Nanobody substitutions at the surface of growth inhibitor PemK

The target, growth inhibitor PemK from Hyphomicrobiales: MKRGDVVIVAAQGEHGKPRPALVVQNDLIDDVDTTLVCLITTSTEISAAFRLAVAPNASNGLVDHSHVMLDKTTMVLRRKCRAVVGRLSDAQMADVDLRLAFVLGLGG

The starting nanobody: QVQLVESGGGLVQPGGSLRLSCAASGFTLSDHAMNWVRQPPGKGLEWVSGIWRNGNIITYADSVEGRFTIIRDNDKKMVYLQMTSLKTEDTAVYYCAREPGVGFSDFPIGEGVEGQGTQVTVSS

Predicted complex (target, then binder):
């Protein structure tokens, strides 16, 4: 499991239903039992600044037009990542980097 | 018209087994991931298990893993839940639920429910 992977996680709250998420933790932080993910939604509420639109394809394993919610970064146990279903492209991850920096107030 | 018809529930003793069936019509079952969800008495819906369109990814709630098996038969338009080692805590109305796509999403757990469900009662 690497940064940029799209995973199915056992999300808190929705009665335990697994849902897609994007791994955003730095790969150099790999000796802990947790990772950081951004939740992925099919909701149509859009903010260009903190949500990245992603079209579904075979490479990313998503099933519908989705948004990565950079404002919903959360910690999950690595064992709660039920499956890796794909990954985002390097170009998309560069866009994720910019949006995370915005959300976290980094770099002005 | 989308329809999901659950059947196979009943009264069983703790440790018993049941096989639930979900008959799908009005849509192409093989285009959708499917879930089993349940509603215990006086409680909200709980997710139980899910299966991707082709069966390559299967997931279970921690409380049922090792005891329940989800199965799909796309040709017969059926989804099944094989339940073993049943506990009183498994008492609920069981529903199958359709995902909008081929895999799992954040689609709300109850919005894919179309049927009346089937009652499972585990009691000594």
């Amino acid at each position: 499991m690497k940064r940029g992977d799209v995973v199915i996680v056992a999300a808190q709250g929705e009665h335990g239903k697994p849902r897609p998420a994007l791994v955003v933790q730095n790969d150099l932080i790999d000796d802990v039992d947790t990772t950081l993910v951004c939740l992925i939604t099919t909701s149509t509420e859009i903010s260009a600044a903190f949500r990245l639109a992603v079209a579904p394809n075979a490479s990313n394993g998503l099933v519908d037009h989705s948004h990565v919610m950079l404002d919903k970064t959360t910690m999950v146990l690595r064992r709660k990542c039920r499956a890796v279903v794909g990954r985002l492209s390097d170009a998309q991850m560069a866009d994720v980097d910019l949006r995370l920096a915005f959300v976290l107030g980094l770099g002005g | 018209q989308v329809q999901l018809v659950e059947s196979g529930g009943g009264l069983v003793q703790p440790g018993g087994s049941l096989r639930l069936s979900c008959a799908a019509s009005g849509f192409t079952l093989s285009d959708h991931a499917m879930n089993w969800v349940r509603q215990p008495p006086g409680k909200g819906l709980e997710w139980v298990s899910g299966i991707w369109r082709n069966g390559n990814i299967i997931t279970y709630a921690d409380s049922v893993e090792g005891r329940f098996t989800i199965i799909r038969d796309n040709d017969k338009k059926m989804v099944y839940l094989q339940m073993t080692s049943l506990k009183t805590e498994d008492t609920a109305v069981y529903y199958c639920a359709r995902e909008p796509g081929v895999g799992f999403s954040d689609f709300p757990i109850g919005e894919g429910v179309e049927g009346q469900g089937t009652q499972v009662t585990v009691s000594s």

The site includes PemK's stretch from His15 to Pro20, Thr41 and Thr42, a loop bearing Val63 and Asp64, nonpolar Ile8 and Val85, and basic Lys80 and Arg82. The nanobody meets it with its framework and its CDR2 and CDR3 loops. Numbering is sequential along each chain. All structures are computed, and every verdict on binding is a prediction from the modeled interface, not a measurement.

1. What does p.Asp106Glu do in the nanobody's CDR3? It scores below the start, our baseline. Asp106 forms a salt bridge with PemK's Arg19 and hydrogen bonds with Thr41 and Thr42. Glutamate cannot be placed reliably; it keeps the charge, but its extra carbon probably spoils the fit.

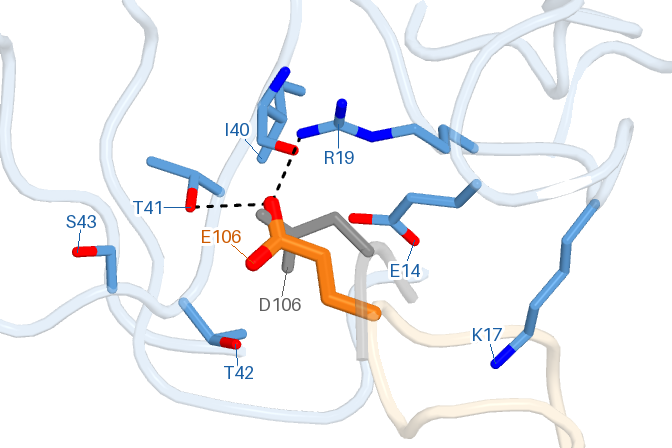
The p.Asp106Glu substitution, with the old side chain gray, the new one orange, and PemK residues including Arg19, Thr41 and Thr42 blue. In every panel, a dashed line is a polar contact in that particular model; the text follows the consensus of the predictions, so the two can differ.

2. How about p.Trp52Lys in CDR2 with p.Phe107Glu in CDR3? Predicted binding is much weaker. Trp52 rests against PemK's Ile8 and Val85, and Phe107 makes a backbone hydrogen bond to PemK's Lys17. Neither replacement has a dependable position. Lysine plausibly suits that nonpolar patch poorly, though either substitution could be responsible.

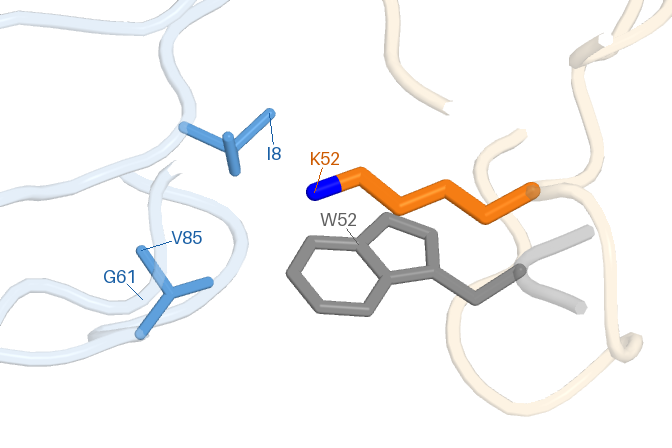
The p.Trp52Lys substitution beside PemK's Ile8 and Val85.

3. Where do p.Val102Ile and p.Asp106Gln, both in CDR3, leave the candidate? It scores below the baseline. Val102 touches PemK's Val63, but the new residues' contacts are uncertain. Neutral glutamine cannot keep the salt bridge to PemK's Arg19, which may contribute.

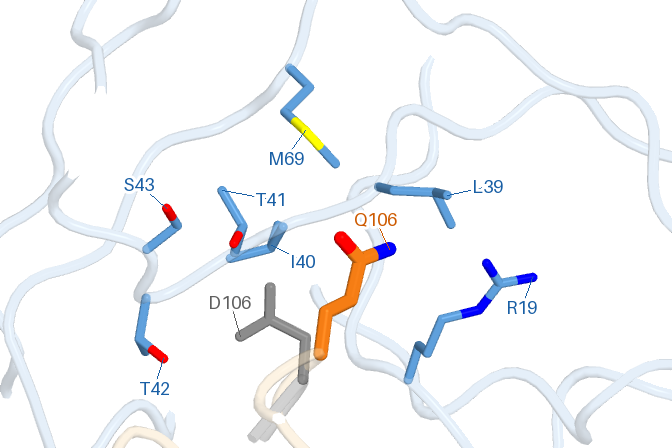
The p.Asp106Gln substitution near PemK's Arg19, Thr41 and Thr42.

4. What follows from p.Asp106Ser with p.Phe107Leu? Predicted binding weakens, and the model leaves both placements unsettled. Leucine could in principle keep the backbone bond to PemK's Lys17, so suspicion falls on serine, which offers PemK's Arg19 no opposite charge.

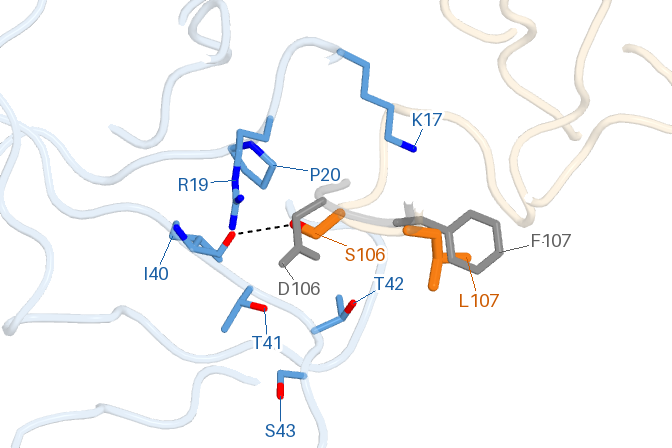
The p.Asp106Ser and p.Phe107Leu substitutions near PemK's Lys17, Arg19 and Thr41.

5. And p.Val102Lys with p.Phe107Ala? This candidate scores above the baseline and replaces it. Lys102 still touches PemK's Val63, and its backbone and Gly103's gain hydrogen bonds to PemK's Asp64. Ala107 keeps the backbone bond to PemK's Lys17, while framework Tyr60 loses its bond to Arg82. A positive charge near Asp64 may help, but the substitutions' effects cannot be separated.

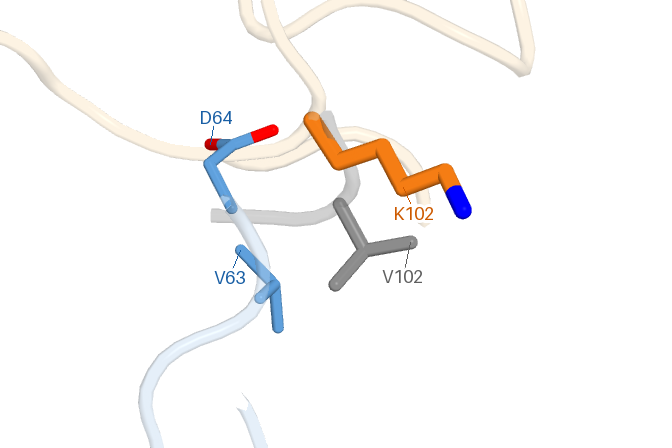
The p.Val102Lys substitution beside PemK's Val63 and Asp64.

6. What happens with p.Ala107Asp and p.Pro108His in CDR3? Predicted binding is far weaker. Residue 107 retains its backbone bond to PemK's Lys17, and residue 108 makes no lasting target contact either way. The nanobody's Ser105 and Ile109 gain contacts with Lys17, while its Trp47 leaves PemK's Gly16. These shifts do not explain so large a drop; losing proline's rigidity might.

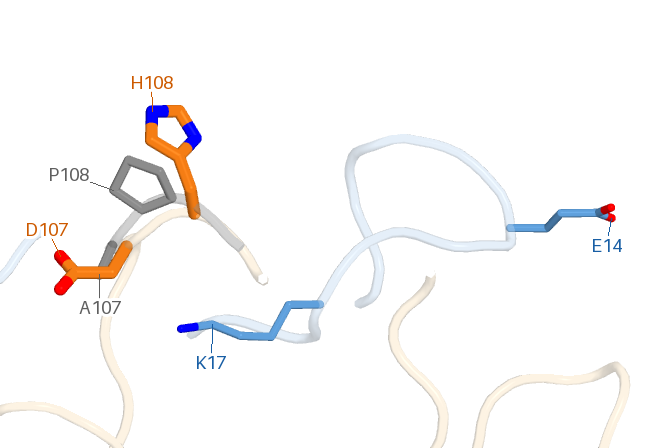
The p.Ala107Asp and p.Pro108His substitutions near PemK's Glu14 and Lys17.

7. How does p.Gly103Arg fare alongside p.Ala107Tyr? The pair scores far below the baseline. Gly103 and Ala107 bond through their backbones to PemK's Asp64 and Lys17, respectively, and neither replacement can be positioned with confidence. Perhaps the loop needs glycine's freedom to bend here.

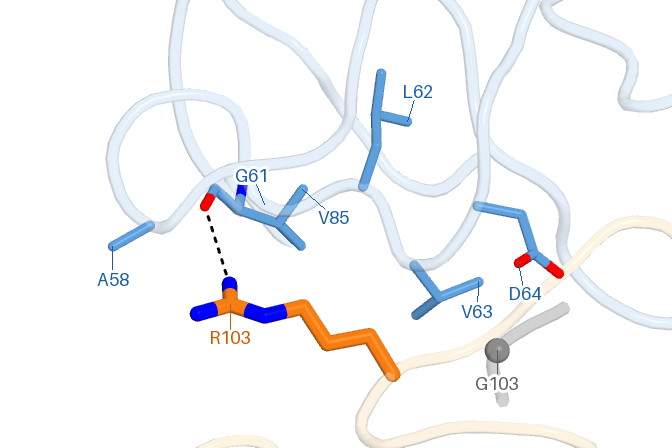
The p.Gly103Arg substitution near PemK's Val63 and Asp64.

8. What about p.Gly103Asp with p.Asp106Glu? Predicted binding is much weaker, with both placements uncertain. Aspartate at 103 may be repelled by glycine's former partner, PemK's Asp64, while glutamate replaces the partner of PemK's Arg19, a change already unfavorable alone.

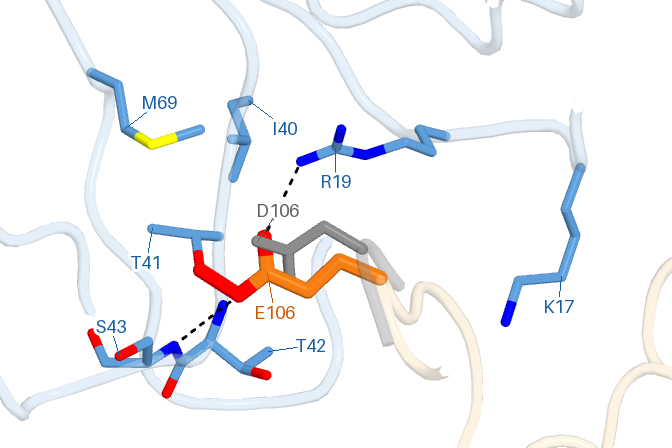
The p.Asp106Glu substitution beside PemK's Arg19, Thr41 and Thr42.

9. Where does p.Asp106Trp land by itself? It scores far below the baseline. Tryptophan lies against PemK's Arg19 and Leu39 and hydrogen bonds to the backbone of Ile40, but the salt bridge and the bonds to Thr41 and Thr42 disappear. A large ring apparently cannot compensate for that polar network.

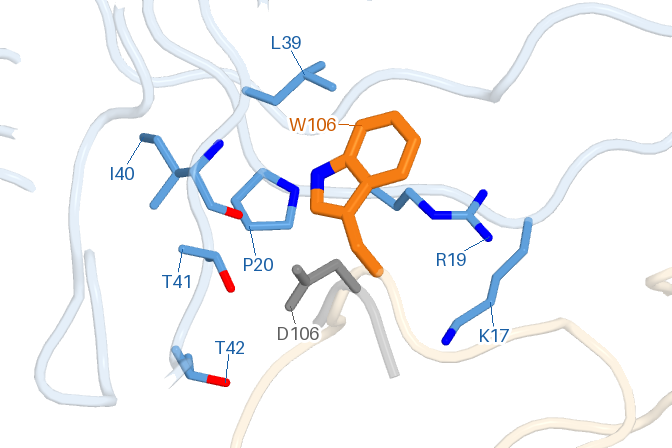
The p.Asp106Trp substitution among PemK's Arg19, Leu39 and Ile40.

10. What comes of p.Lys102Arg with p.Ser105Thr in CDR3? Predicted binding is stronger, and both enter the baseline. Arg102 keeps lysine's contacts with PemK's Val63 and Asp64. Thr105 keeps the backbone bond to PemK's Lys17 and now leans on Thr42, perhaps aided by its extra methyl group. Elsewhere, the nanobody's Glu99 gains packing against Lys17, and its Asp106 loses packing against Arg19.

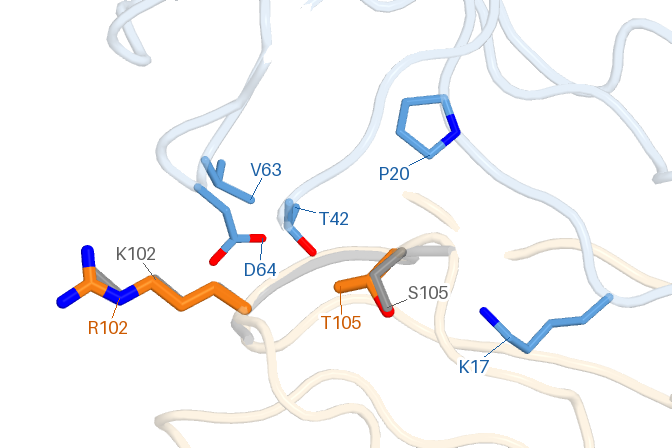
The p.Lys102Arg and p.Ser105Thr substitutions with PemK's Lys17, Thr42, Val63 and Asp64.

11. What if p.Thr105Ser restores serine while Arg102 stays? The candidate scores below the baseline, so threonine itself contributes. Serine here also contacts PemK's Lys17 and Thr42, and Asp106 regains its packing against PemK's Arg19, so the contacts leave the difference unexplained. Threonine's branching may steady the loop.

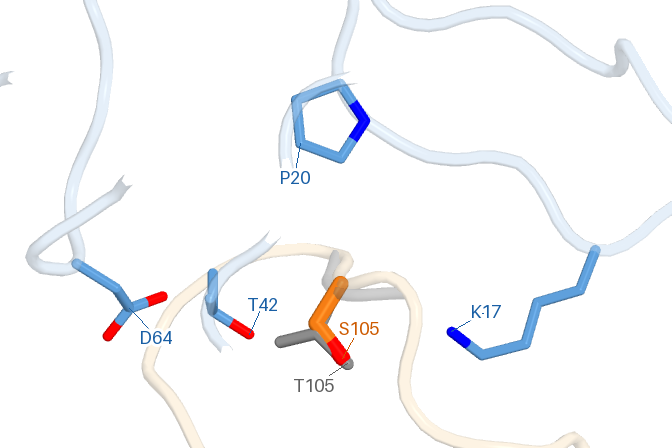
The p.Thr105Ser substitution near PemK's Lys17 and Thr42.

12. What does p.Arg53Tyr do in CDR2? Predicted binding is far stronger, and this becomes the baseline. Arginine has no persistent target contact, whereas tyrosine settles against PemK's Val63. Neighboring Trp52 loses touch with PemK's Ile8, but covering a nonpolar valine with an aromatic ring plausibly outweighs that.

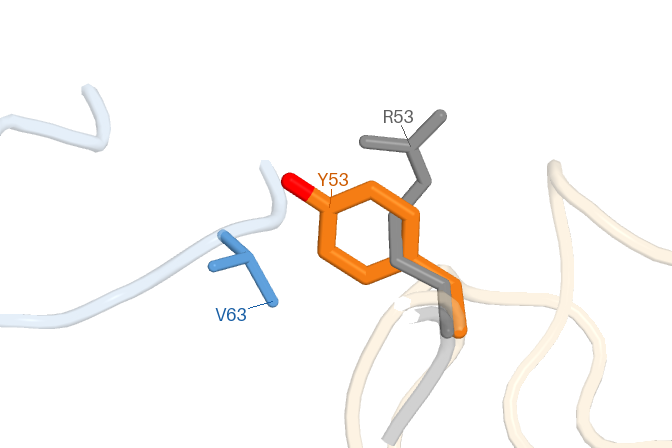
The p.Arg53Tyr substitution beside PemK's Val63.

13. How do p.Arg102Gln and p.Gly103Ala fare together? They score below the baseline. Both backbone bonds to PemK's Asp64 survive, as does the contact with Val63, though Tyr60's bond to PemK's Arg82, present again in the baseline, is lost. The local contacts offer no explanation; lost charge or reduced flexibility could matter.

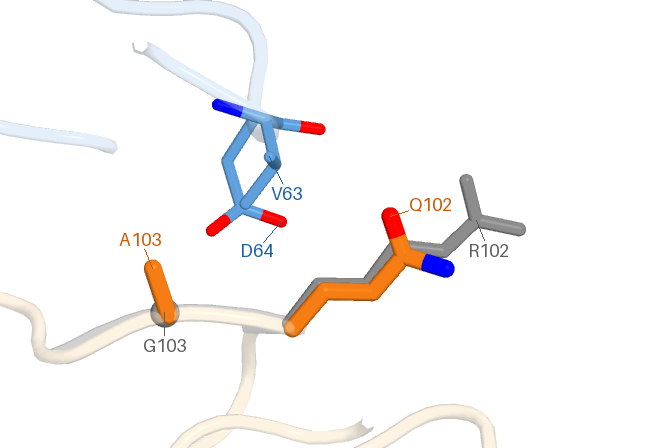
The p.Arg102Gln and p.Gly103Ala substitutions near PemK's Val63 and Asp64.

14. And p.Trp52Tyr in CDR2 with p.Gly101Val in CDR3? Predicted binding is weaker. Trp52 now spans PemK's Val63 and Val85, whereas the smaller tyrosine reaches only Val63. Val101 presses on PemK's Asp64, which glycine merely grazes. Thr105 and Asp106 also lose contacts with PemK's Thr42, suggesting a shifted CDR3.

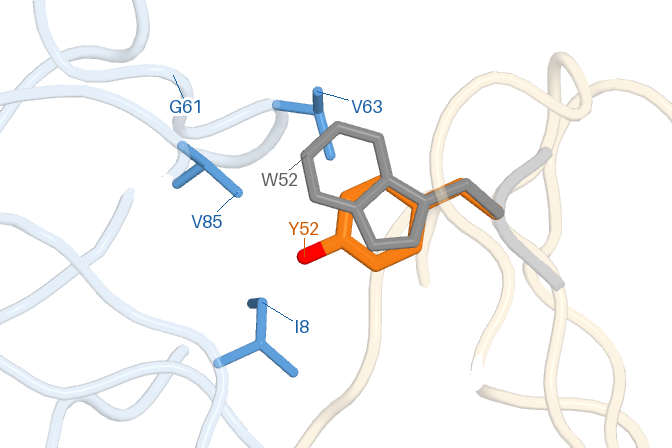
The p.Trp52Tyr substitution near PemK's Ile8, Val63 and Val85.

15. What results from p.Gly101Ile with p.Thr105Ser? This candidate scores below the baseline. Ile101 rests against PemK's Asp64, but Gly103 loses its bond there. Ser105 keeps the bond to PemK's Lys17 but leaves Thr42, and Tyr53 leaves PemK's Val63. A new salt bridge from framework Asp62 to PemK's Arg79 evidently does not compensate. Serine is unfavorable alone, so isoleucine's share is unclear.

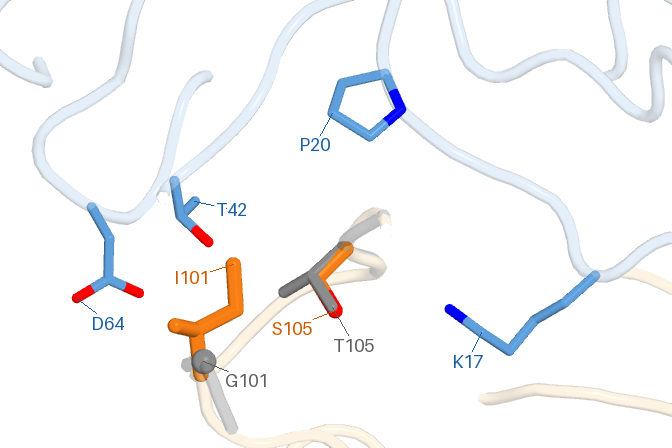
The p.Gly101Ile and p.Thr105Ser substitutions with PemK's Lys17, Thr42 and Asp64.

16. Where does p.Arg102Lys stand alone? It scores about level with the baseline, which keeps arginine. Both long, positive residues touch PemK's Val63 and bond through the backbone to Asp64. This points to threonine as the source of candidate 10's gain.

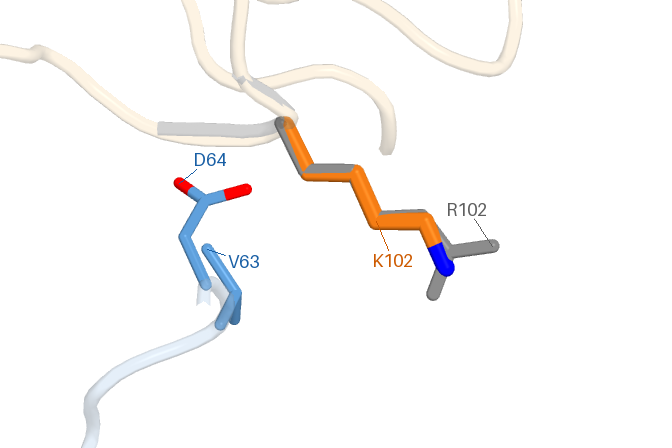
The p.Arg102Lys substitution beside PemK's Val63 and Asp64.

17. What do p.Phe104Arg and p.Asp106Ile do in CDR3? Predicted binding is far weaker, and neither new residue is reliably located. Phe104 lies against PemK's nonpolar Ile8 and Pro18, while Asp106 engages PemK's Arg19, Thr41 and Thr42. The pair probably mismatches both spots, offering charge to a greasy surface and hydrocarbon to a polar one.

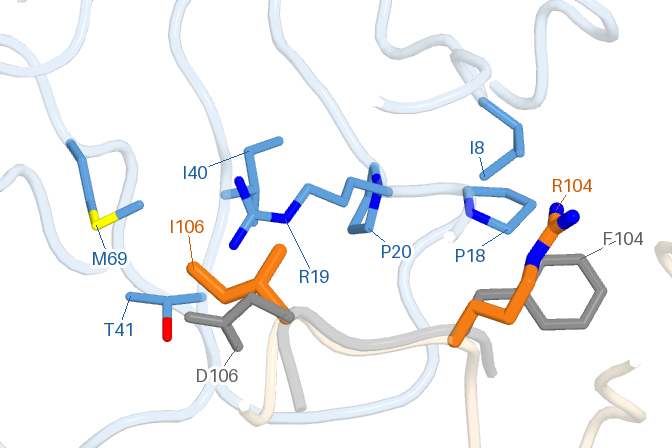
The p.Phe104Arg and p.Asp106Ile substitutions near PemK's Ile8, Pro18, Arg19 and Thr41.

The best design is candidate 12, whose predicted binding is far stronger than the start's and whose interface is confidently modeled. It carries p.Arg53Tyr, p.Val102Arg, p.Ser105Thr and p.Phe107Ala.

Its sequence: QVQLVESGGGLVQPGGSLRLSCAASGFTLSDHAMNWVRQPPGKGLEWVSGIWYNGNIITYADSVEGRFTIIRDNDKKMVYLQMTSLKTEDTAVYYCAREPGRGFTDAPIGEGVEGQGTQVTVSS

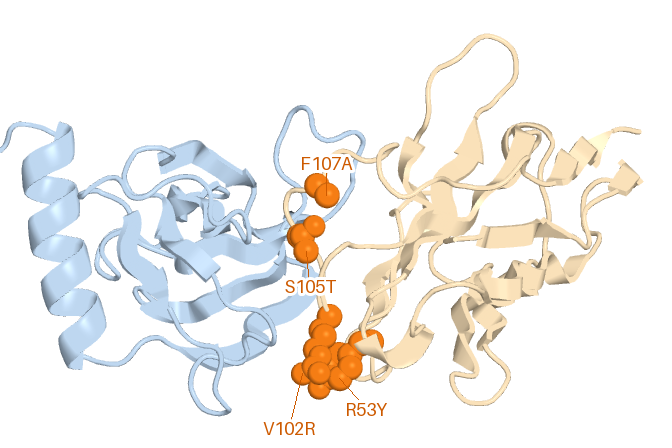
The whole final complex, with PemK pale blue, the nanobody pale orange, and side chains that differ from the start as orange spheres.

So what does PemK want from a binder? The predictions favor aspartate at nanobody position 106, matched in charge and length to the target's Arg19, Thr41 and Thr42. They favor tyrosine at 53 against the target's Val63, threonine over serine at 105, and lysine or arginine about equally at 102. On evidence from paired substitutions only, they also favor aromatic Trp52 and Phe104 on nonpolar surfaces, glycine at 101 and 103 beside the target's Asp64, and small Ala107 followed by Pro108.

The nanobody's Trp47 lies along PemK's His15 to Pro18, its Glu99 pairs with Lys17, and its Asp62 with Lys80 and Arg82, although no candidate tests these positions. The predictions argue against replacing Asp106, even with glutamate, and more tentatively against putting charges at 52 or 104 or adding bulk at 101 or 103.